The target is a BTB domain-containing protein from the spider genus Caerostris. Its binding site combines helical surface with neighbouring loops, and the binder is a 112-residue nanobody (VHH).

Target sequence: MKEDIWRRRGNCWTIGERFELDRQMGLLTDVVFVVGKDGSTSNFKAHKVILASGSPVFEKMFCGTPRDDTNLFRIPDVTSMGFKSVLDSLYDQEVSLSDLKNAFETYVAANKYEVARLMMQAELYVSREVTRDTALKILVIAAKLKMRNVIKRCTSVIEDNADYILASDNFITMPWKIVKRIMKMKLKASQMQVLYAAARWRNINGTC

Starting binder: EVQLVESGGGLVQAGGSLRLSCVASGINVSTRAMAWYRQPPGNERDWVATILKKRLQYADSVKGRFTVSRDNAKNTLYLQMNSLEPEDTATYYCWDYQSKIWGQGTLVTVSS

Structure prediction before any mutation:
């Protein structure tokens, strides 16, 4: 690469666009992450100053460590896709969420690194995917992840469609913790429908 | 894997035009910083242009004559070359900054 590297950035480019080019070039990057669950990993180069400015977790990680900090971090508890979304968000790049799996993975990573805007984006995507057919499965994950706005949306859809949802095959597959939560809701269903649904669930999931 | 395949090169008279294509696989051109480079016969590869999303930057020698664009649906990067000069004779390569992958190149010859 010749000294004209700086000419490759346009004068009219935003700061975010210039740093994103630098990130993709590996220019002046000072940290590497090896990221991924279950043995499938990806490497990501970045600039500590950019990450720390947008994340209290990265700030503490880079500024609170001993003088001989590593420039290589292994991140085994989030997916590469989720971590990529965190980096993209911190570099002011548009994050495109393609499906529920991607949105949940993005939320997990965004929550870990306290990237509030990205957490909100993931919650909004998941909330838009809540229907009477998806509400139960989404609620299981959202409750585990404590996604408050998604839980509220799922609760509203379950309450308003209780007769349909309580009779569904998805209901009998729900863990007890979720069934208990549902039974505390203001269900728009008859007392007989609720009792029958509870009996169905107990028959499949109770003592053999 | 990442693959870049250039095409559209050929012989053209000075003052003429050509459009080069770079079909990508293994990456998404809509989010990648990509570039065109060219290698004149017997010389090093020279930077021609960079694209990142909506942003473009050109080498001074091609400003006003060359235009980079992309078609995200076809995952393809383009180089429109106008007012070609004999000095533009080179093998043209596309480049992905992140993977550091080159295409195989496409030859452009500009005759006087």
């Amino acid at each position: 690469m010749k000294e004209d590297i700086w000419r490759r950035r346009g004068n009219c480019w935003t700061i975010g666009e210039r740093f994103e080019l630098d990130r993709q070039m590996g220019l002046l990057t000072d940290v590497v992450f090896v990221v991924g669950k279950d043995g499938s990993t990806s490497n990501f180069k970045a600039h500590k100053v950019i990450l720390a400015s947008g994340s209290p977790v990265f700030e503490k990680m880079f500024c609170g460590t001993p003088r001989d900090d590593t420039n290589l971090f292994r991140i085994p508890d989030v997916t590469s896709m989720g971590f990529k979304s965190v980096l993209d968000s911190l570099y002011d790049q548009e994050v495109s969420l393609s499906d529920l799996k991607n949105a949940f993975e993005t939320y997990v990573a965004a929550n870990k690194y306290e990237v509030a805007r990205l957490m909100m984006q993931a919650e909004l995507y998941v909330s838009r995917e809540v229907t009477r057919d998806t509400a139960l499965k989404i609620l299981v994950i959202a409750a585990k992840l404590k996604m408050r706005n998604v839980i509220k949306r799922c609760t509203s859809v379950i309450e308003d469609n209780a007769d349909y949802i309580l009779a569904s095959d998805n209901f009998i597959t729900m863990p007890w913790k979720i069934v208990k939560r549902i039974m505390k809701m203001k269900l728009k269903a008859s007392q007989m429908q609720v009792l029958y649904a509870a009996a169905r669930w107990r028959n499949i999931n109770g003592t053999c | 894997e990442v693959q870049l395949v250039e095409s559209g090169g050929g012989l053209v008279q000075a003052g003429g035009s050509l459009r080069l294509s770079c079909v990508a696989s293994g990456i998404n051109v809509s989010t990648r910083a990509m570039a065109w480079y060219r290698q004149p016969p017997g010389n090093e590869r020279d930077w021609v242009a960079t694209i990142l999303k909506k942003r473009l930057q050109y080498a001074d020698s091609v400003k006003g004559r060359f235009t980079v664009s992309r078609d995200n649906a076809k995952n393809t990067l383009y180089l429109q070359m106008n007012s070609l000069e004999p000095e533009d004779t080179a093998t043209y390569y596309c480049w992905d900054y992140q993977s550091k992958i080159w295409g195989q190149g496409t030859l452009v010859t500009v005759s006087s």

Numbering is sequential along each chain rather than by an antibody scheme. All structures and outcomes are computational predictions, not assay measurements.

At the start, the binder's CDR2 lies against target Trp13, Glu17, Glu20 and Leu21. CDR1 and CDR3 meet target Gln24, CDR3 also covers Leu21 and Met25, and the framework reaches Arg8. Each candidate is built on and compared with the current lead, initially the starting design.

## Candidate 1: Arg55→Lys

Binder Arg55, in CDR2, rests against target Trp13 and Glu17, forms a salt bridge with Glu17 and hydrogen-bonds to the Cys12 backbone. In the model, the swap renders the binder about as sticky as before, and it is not kept. Lysine retains the packing without the polar bonds, which suggests that packing matters more here, although a new hydrogen bond from binder Tyr37 to target Glu3 may compensate.

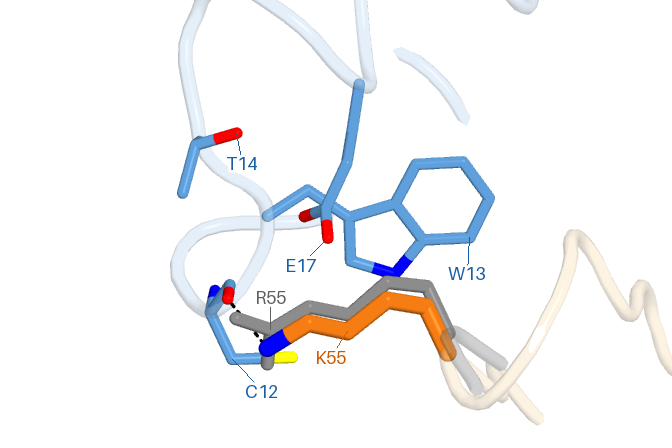
Arg55→Lys beside target Cys12, Trp13 and Glu17, with the old side chain gray, the new one orange and target residues blue. The close-ups each come from a single predicted structure, whose polar contacts are dashed; the text counts only contacts that most of the models share.

## Candidate 2: Leu52→Tyr

Binder Leu52, in CDR2, nestles among target Trp13, Glu20 and Leu21. Predicted target engagement is greatly reduced with tyrosine. No reliable pose emerges, possibly because the ring is too large for this spot.

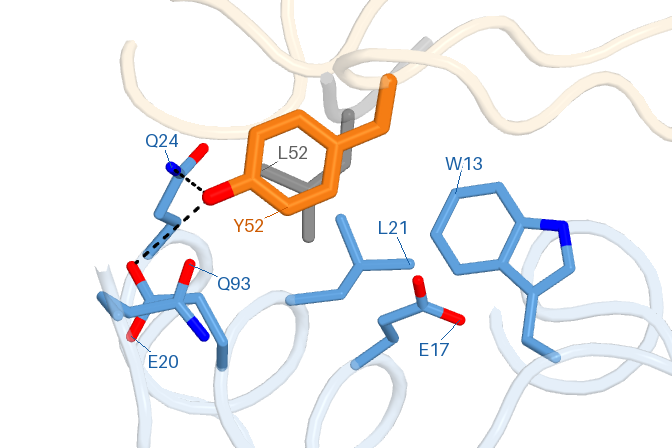
Leu52→Tyr with target Trp13, Glu20 and Leu21.

## Candidate 3: Thr31→Tyr

Binder Thr31, in CDR1, makes a backbone hydrogen bond to target Gln24. Predicted affinity improves, and this candidate becomes the current lead. Tyrosine keeps the bond and reaches target Lys84, whose long aliphatic stem plausibly suits an aromatic ring. Binder Trp47 also meets target Arg7, while binder Lys53 gains a salt bridge with target Asp88 but approaches the like-charged Lys84.

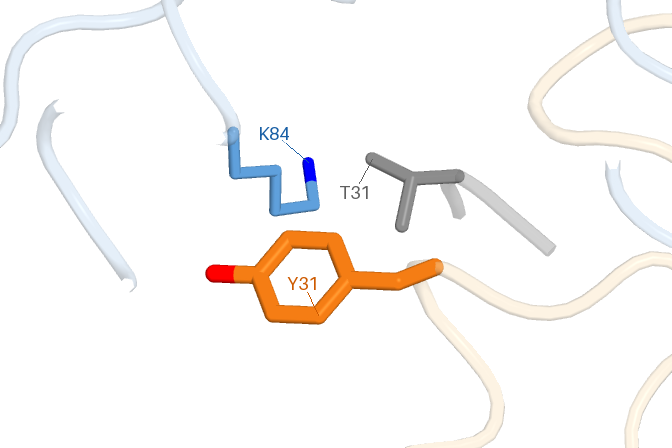
Thr31→Tyr with target Lys84.

## Candidate 4: Leu52→Ile + Tyr97→Phe

Binder Leu52 touches target Trp13, Glu20 and Leu21, and Tyr97, in CDR3, lies against target Arg8, Leu21 and Met25. With these swaps, the binder is expected to bind far less tightly. It finds no dependable placement; altered branching at 52, the missing hydroxyl at 97 or both could be responsible.

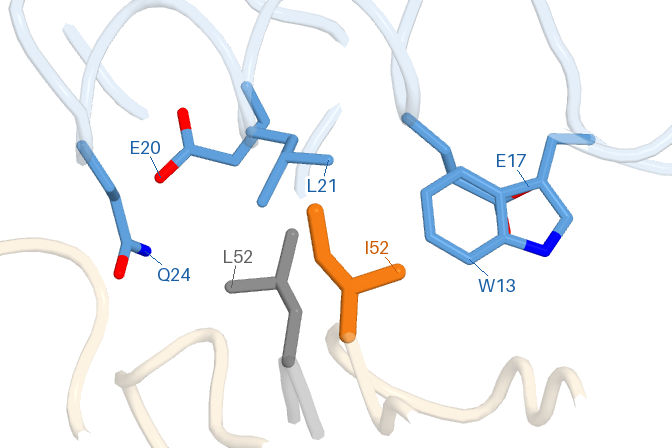
Leu52→Ile with target Trp13, Glu20 and Leu21.

## Candidate 5: Lys100→Arg

Binder Lys100, in CDR3, hydrogen-bonds to the backbone of target Met25. When arginine is introduced, the modelled complex is weaker. The bond survives, so local contacts do not explain the result. Elsewhere, binder Lys53 loses both its salt bridge with target Asp88 and its proximity to Lys84.

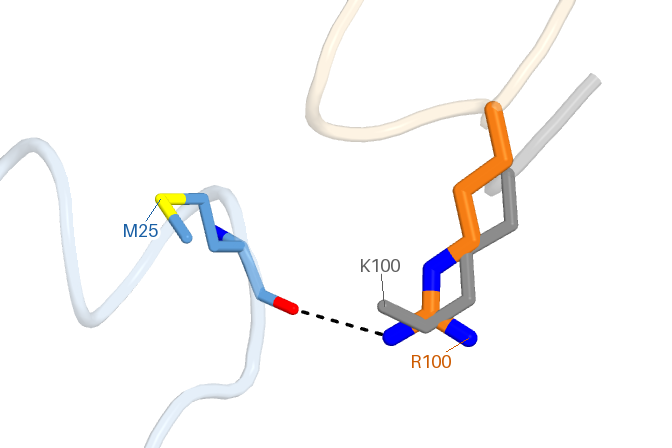
Lys100→Arg with target Met25.

## Candidate 6: Trp95→Met

Binder Trp95, in CDR3, touches target Met1. Where methionine replaces it, predicted affinity is roughly preserved, and the current lead stands. Methionine makes no lasting contact, while small gains appear elsewhere, including binder Thr50 against target Leu21. The Met1 contact appears dispensable.

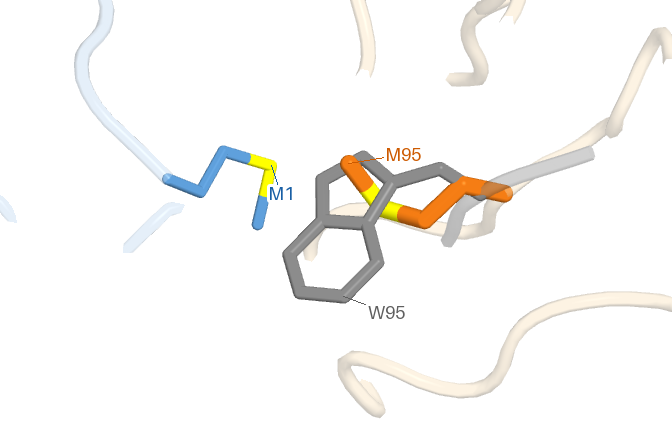
Trp95→Met with target Met1.

## Candidate 7: Tyr31→Arg + Arg32→Met

In CDR1, binder Tyr31 engages target Gln24 and Lys84, while Arg32 only grazes Gln24. In the model, the pair renders the binder much less sticky. The pose is unresolved. Arginine at 31 might repel target Lys84, but neither swap is isolated.

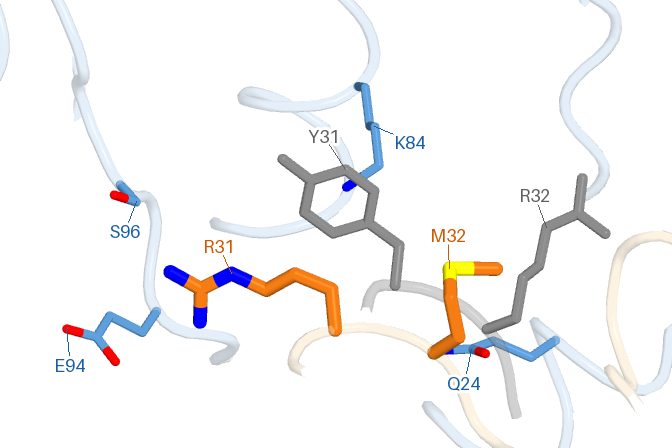
Tyr31→Arg + Arg32→Met with target Gln24, Lys84, Glu94 and Ser96.

## Candidate 8: Tyr31→Leu + Tyr97→Leu

Binder Tyr31 leans on target Lys84 and bonds to Gln24, and Tyr97 covers target Arg8, Leu21 and Met25. Computed engagement falls far below the current lead's. No credible pose results; leucine may be unable to replace the broad ring at either or both positions.

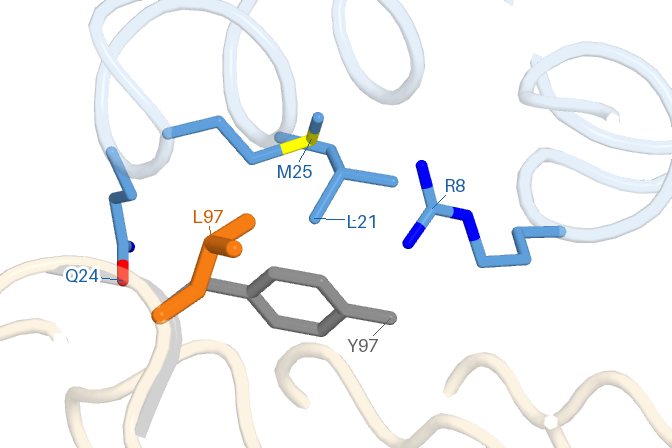
Tyr97→Leu laid onto the earlier design's pose, with target Arg8, Leu21 and Met25.

## Candidate 9: Ala33→Thr + Thr50→Arg

Binder Ala33, in CDR1, sits against target Gln24 and bonds to it through the backbone, while Thr50, in CDR2, brushes target Arg8 and Trp13. Predicted affinity is severely compromised. The binder has no settled position. Both swaps add bulk, and arginine brings positive charge near target Arg8, so crowding or repulsion could contribute.

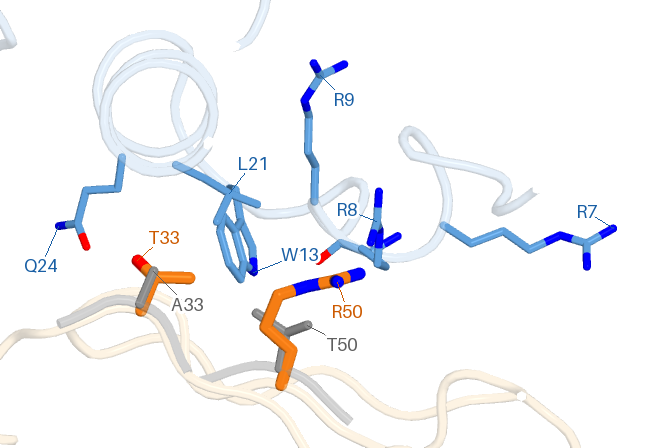
Ala33→Thr + Thr50→Arg laid onto the earlier design's pose, with target Arg8, Trp13 and Gln24.

## Candidate 10: Leu52→Tyr

This swap returns with Tyr31 now present, and binder Leu52 still sits among target Trp13, Glu20 and Leu21. The binder is expected to bind much less tightly. The pose is again uncertain, consistent with a local misfit that the CDR1 gain cannot offset.

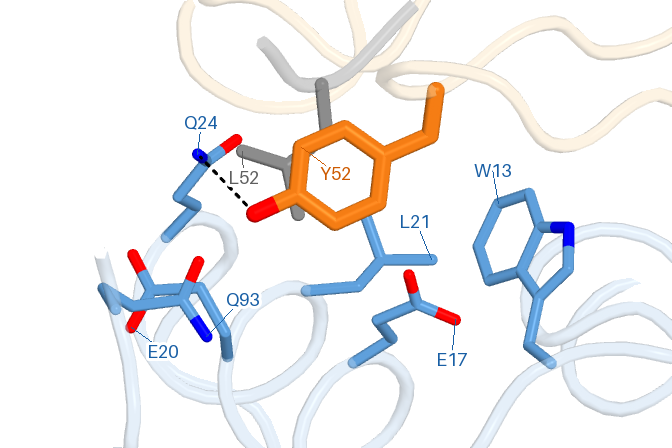
Leu52→Tyr with target Trp13, Glu17, Glu20 and Leu21.

## Candidate 11: Arg55→Gly

Binder Arg55 lies along target Trp13 and pairs with Glu17. When glycine is introduced, the predicted complex is weaker. Glycine hardly reaches Glu17 and the pose shifts: binder Tyr37 and Trp47 lose target Arg8, while new salt bridges form elsewhere. Since lysine is tolerated, a long side chain here probably steadies the binder.

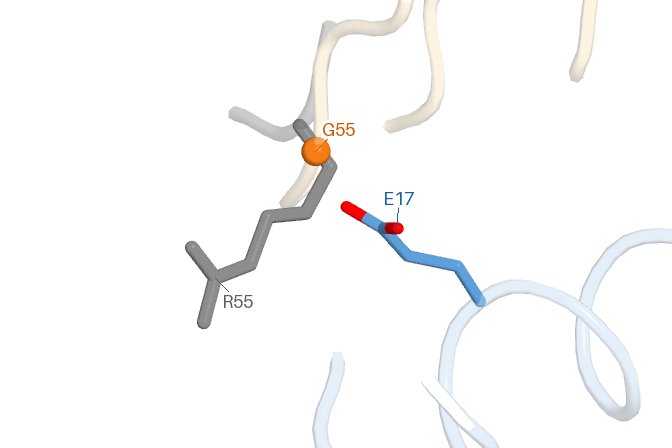
Arg55→Gly with target Glu17, the old binder laid onto the new pose.

## Candidate 12: Thr50→Trp

Binder Thr50 makes only glancing contact with target Arg8 and Trp13. With tryptophan in its place, modelled affinity drops steeply. No trustworthy pose is found, perhaps because there is no room for an indole ring.

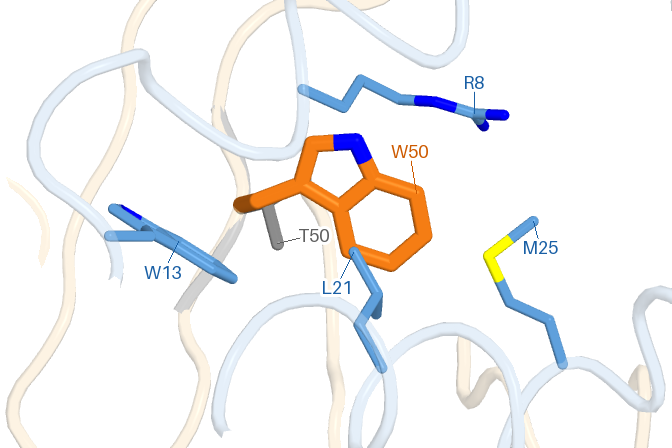
Thr50→Trp laid onto the earlier design's pose, with target Arg8, Trp13 and Leu21.

## Candidate 13: Tyr97→Pro

Binder Tyr97 spans target Arg8, Leu21 and Met25. The swap is predicted to render the binder far less sticky. Proline touches target Trp6 and Met25 in a shifted pose, and binder Tyr37 loses its hydrogen bond to target Arg8. Uncovering target Leu21 and constraining the CDR3 backbone may both be costly.

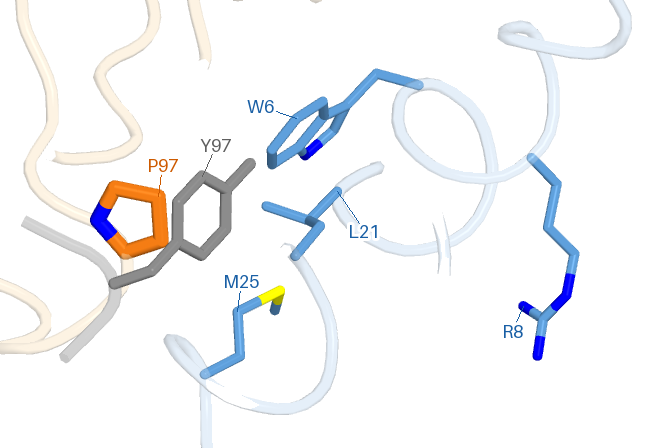
Tyr97→Pro with target Trp6, Arg8, Leu21 and Met25.

## Candidate 14: Leu52→Asn

Binder Leu52 provides nonpolar contact with target Trp13, Glu20 and Leu21. Predicted engagement is sharply reduced with asparagine. The model yields no firm pose. Asparagine is close to leucine in size but polar, so this spot seems to need hydrophobicity as well as fit.

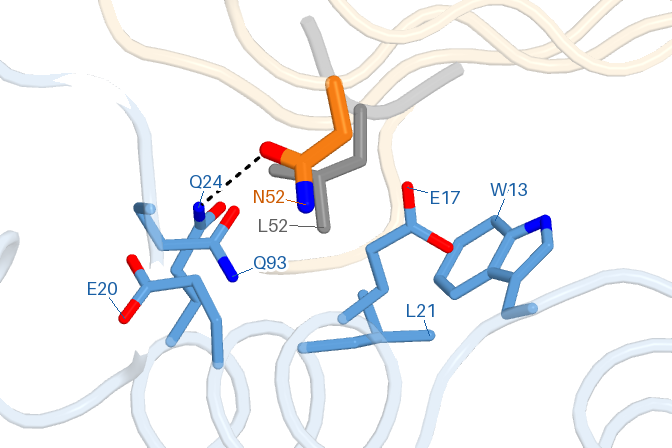
Leu52→Asn with target Trp13, Glu20 and Leu21.

## Candidate 15: Thr50→Ser

Binder Thr50 sits at the fringe of target Arg8 and Trp13. Computed affinity is heavily compromised with serine. No convincing pose remains, which such light contacts do not explain. Since larger and smaller residues both fare poorly, threonine's branched shape may support the binder's own structure.

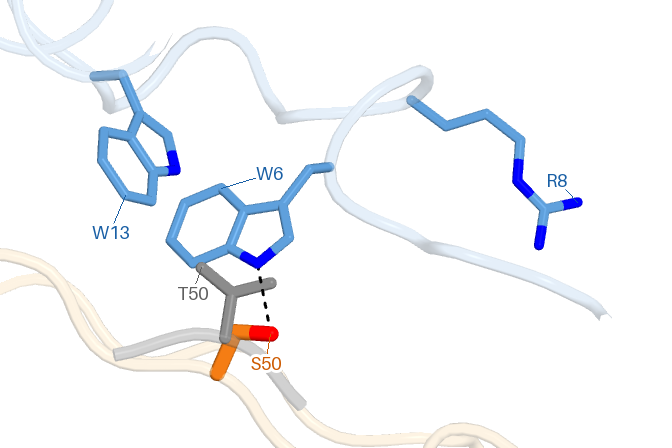
Thr50→Ser with target Trp6, Arg8 and Trp13.

## Candidate 16: Leu52→Lys + Gln57→Tyr

In CDR2, binder Leu52 contacts target Trp13, Glu20 and Leu21, and Gln57 rests on target Arg8 and Gly10. With this pair, the binder is expected to bind less tightly. In a different pose, Lys52 bonds to the target Cys12 backbone and pairs with Glu17, while Tyr57 touches Cys12. These contacts apparently do not replace the original packing, though the swaps cannot be judged separately.

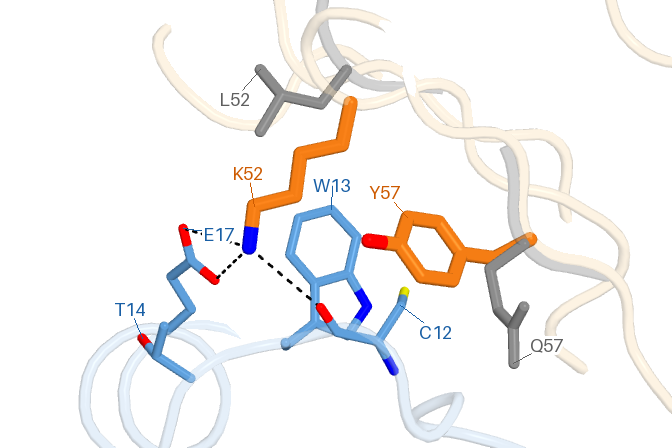
Leu52→Lys + Gln57→Tyr with target Cys12, Trp13 and Glu17, the old binder laid onto the new pose.

## Candidate 17: Lys53→Arg

Binder Lys53, in CDR2, forms a salt bridge with target Asp88, close to Lys84. When arginine is introduced, the predicted complex is tighter, and it becomes the current lead. Arginine keeps both relationships, touches target Gln93 and hydrogen-bonds to the Glu94 backbone. Its broad guanidinium group likely lets it engage helix and loop together.

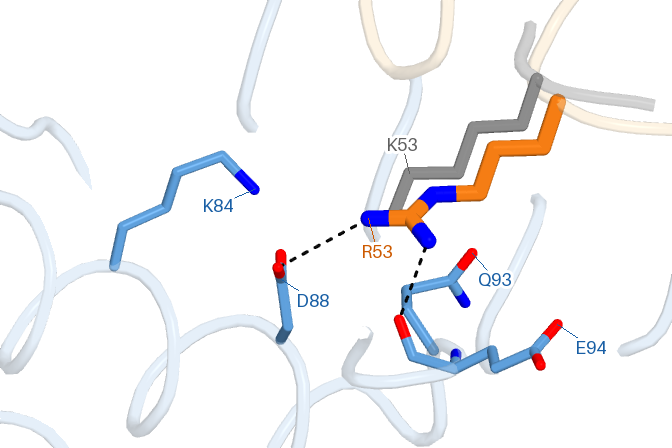
Lys53→Arg with target Lys84, Asp88, Gln93 and Glu94.

## Candidate 18: Ser30→Arg + Gln57→Glu

Binder Ser30, in CDR1, has no persistent target contact, and Gln57 lies against target Arg8 and Gly10. Where these swaps are made, predicted affinity climbs, and both are kept. Arg30 hydrogen-bonds to target Ser96. Glu57 contacts target Ile5, Arg8 and Trp13 and hydrogen-bonds to Trp13; its negative charge may suit the nearby Arg8. Binder Lys54 gains a salt bridge with target Glu94, while binder Tyr37 and Tyr97 lose Arg8. Neither swap can be credited alone.

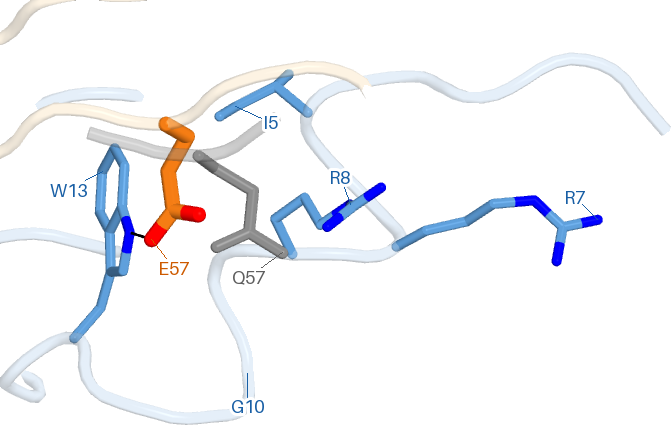
Gln57→Glu with target Ile5, Arg8, Gly10 and Trp13.

## The final design and the target's preferences

Candidate 18 is the best design, carrying Ser30→Arg + Thr31→Tyr + Lys53→Arg + Gln57→Glu. It is predicted to bind far better than the start, with moderate confidence in the interface.

Final binder: EVQLVESGGGLVQAGGSLRLSCVASGINVRYRAMAWYRQPPGNERDWVATILRKRLEYADSVKGRFTVSRDNAKNTLYLQMNSLEPEDTATYYCWDYQSKIWGQGTLVTVSS

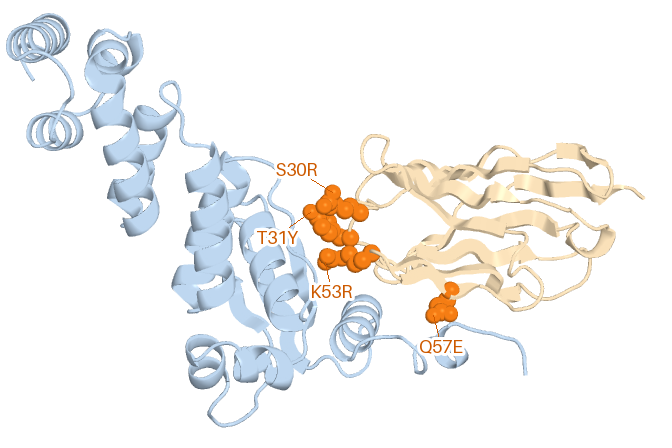
The final complex, with the target pale blue, the binder pale orange and side chains that differ from the start as orange spheres.

The predictions favor a conserved hydrophobic centre, with binder Leu52 against target Trp13 and Leu21, and binder Tyr97 over target Leu21 and Met25. They also favor keeping binder Thr50, Lys100 and the CDR1 backbone bonds to target Gln24, with a long, basic side chain at 55 beside target Trp13 and Glu17.

The modelled gains lie around this centre: tyrosine at 31 against target Lys84, arginine at 53 reaching target Asp88 and Glu94, and, as a pair, arginine at 30 near target Ser96 with glutamate at 57 near target Arg8 and Trp13. The predictions argue against bulky or polar residues at 52, resizing 50, glycine at 55 and proline at 97, and even conservative swaps can be costly.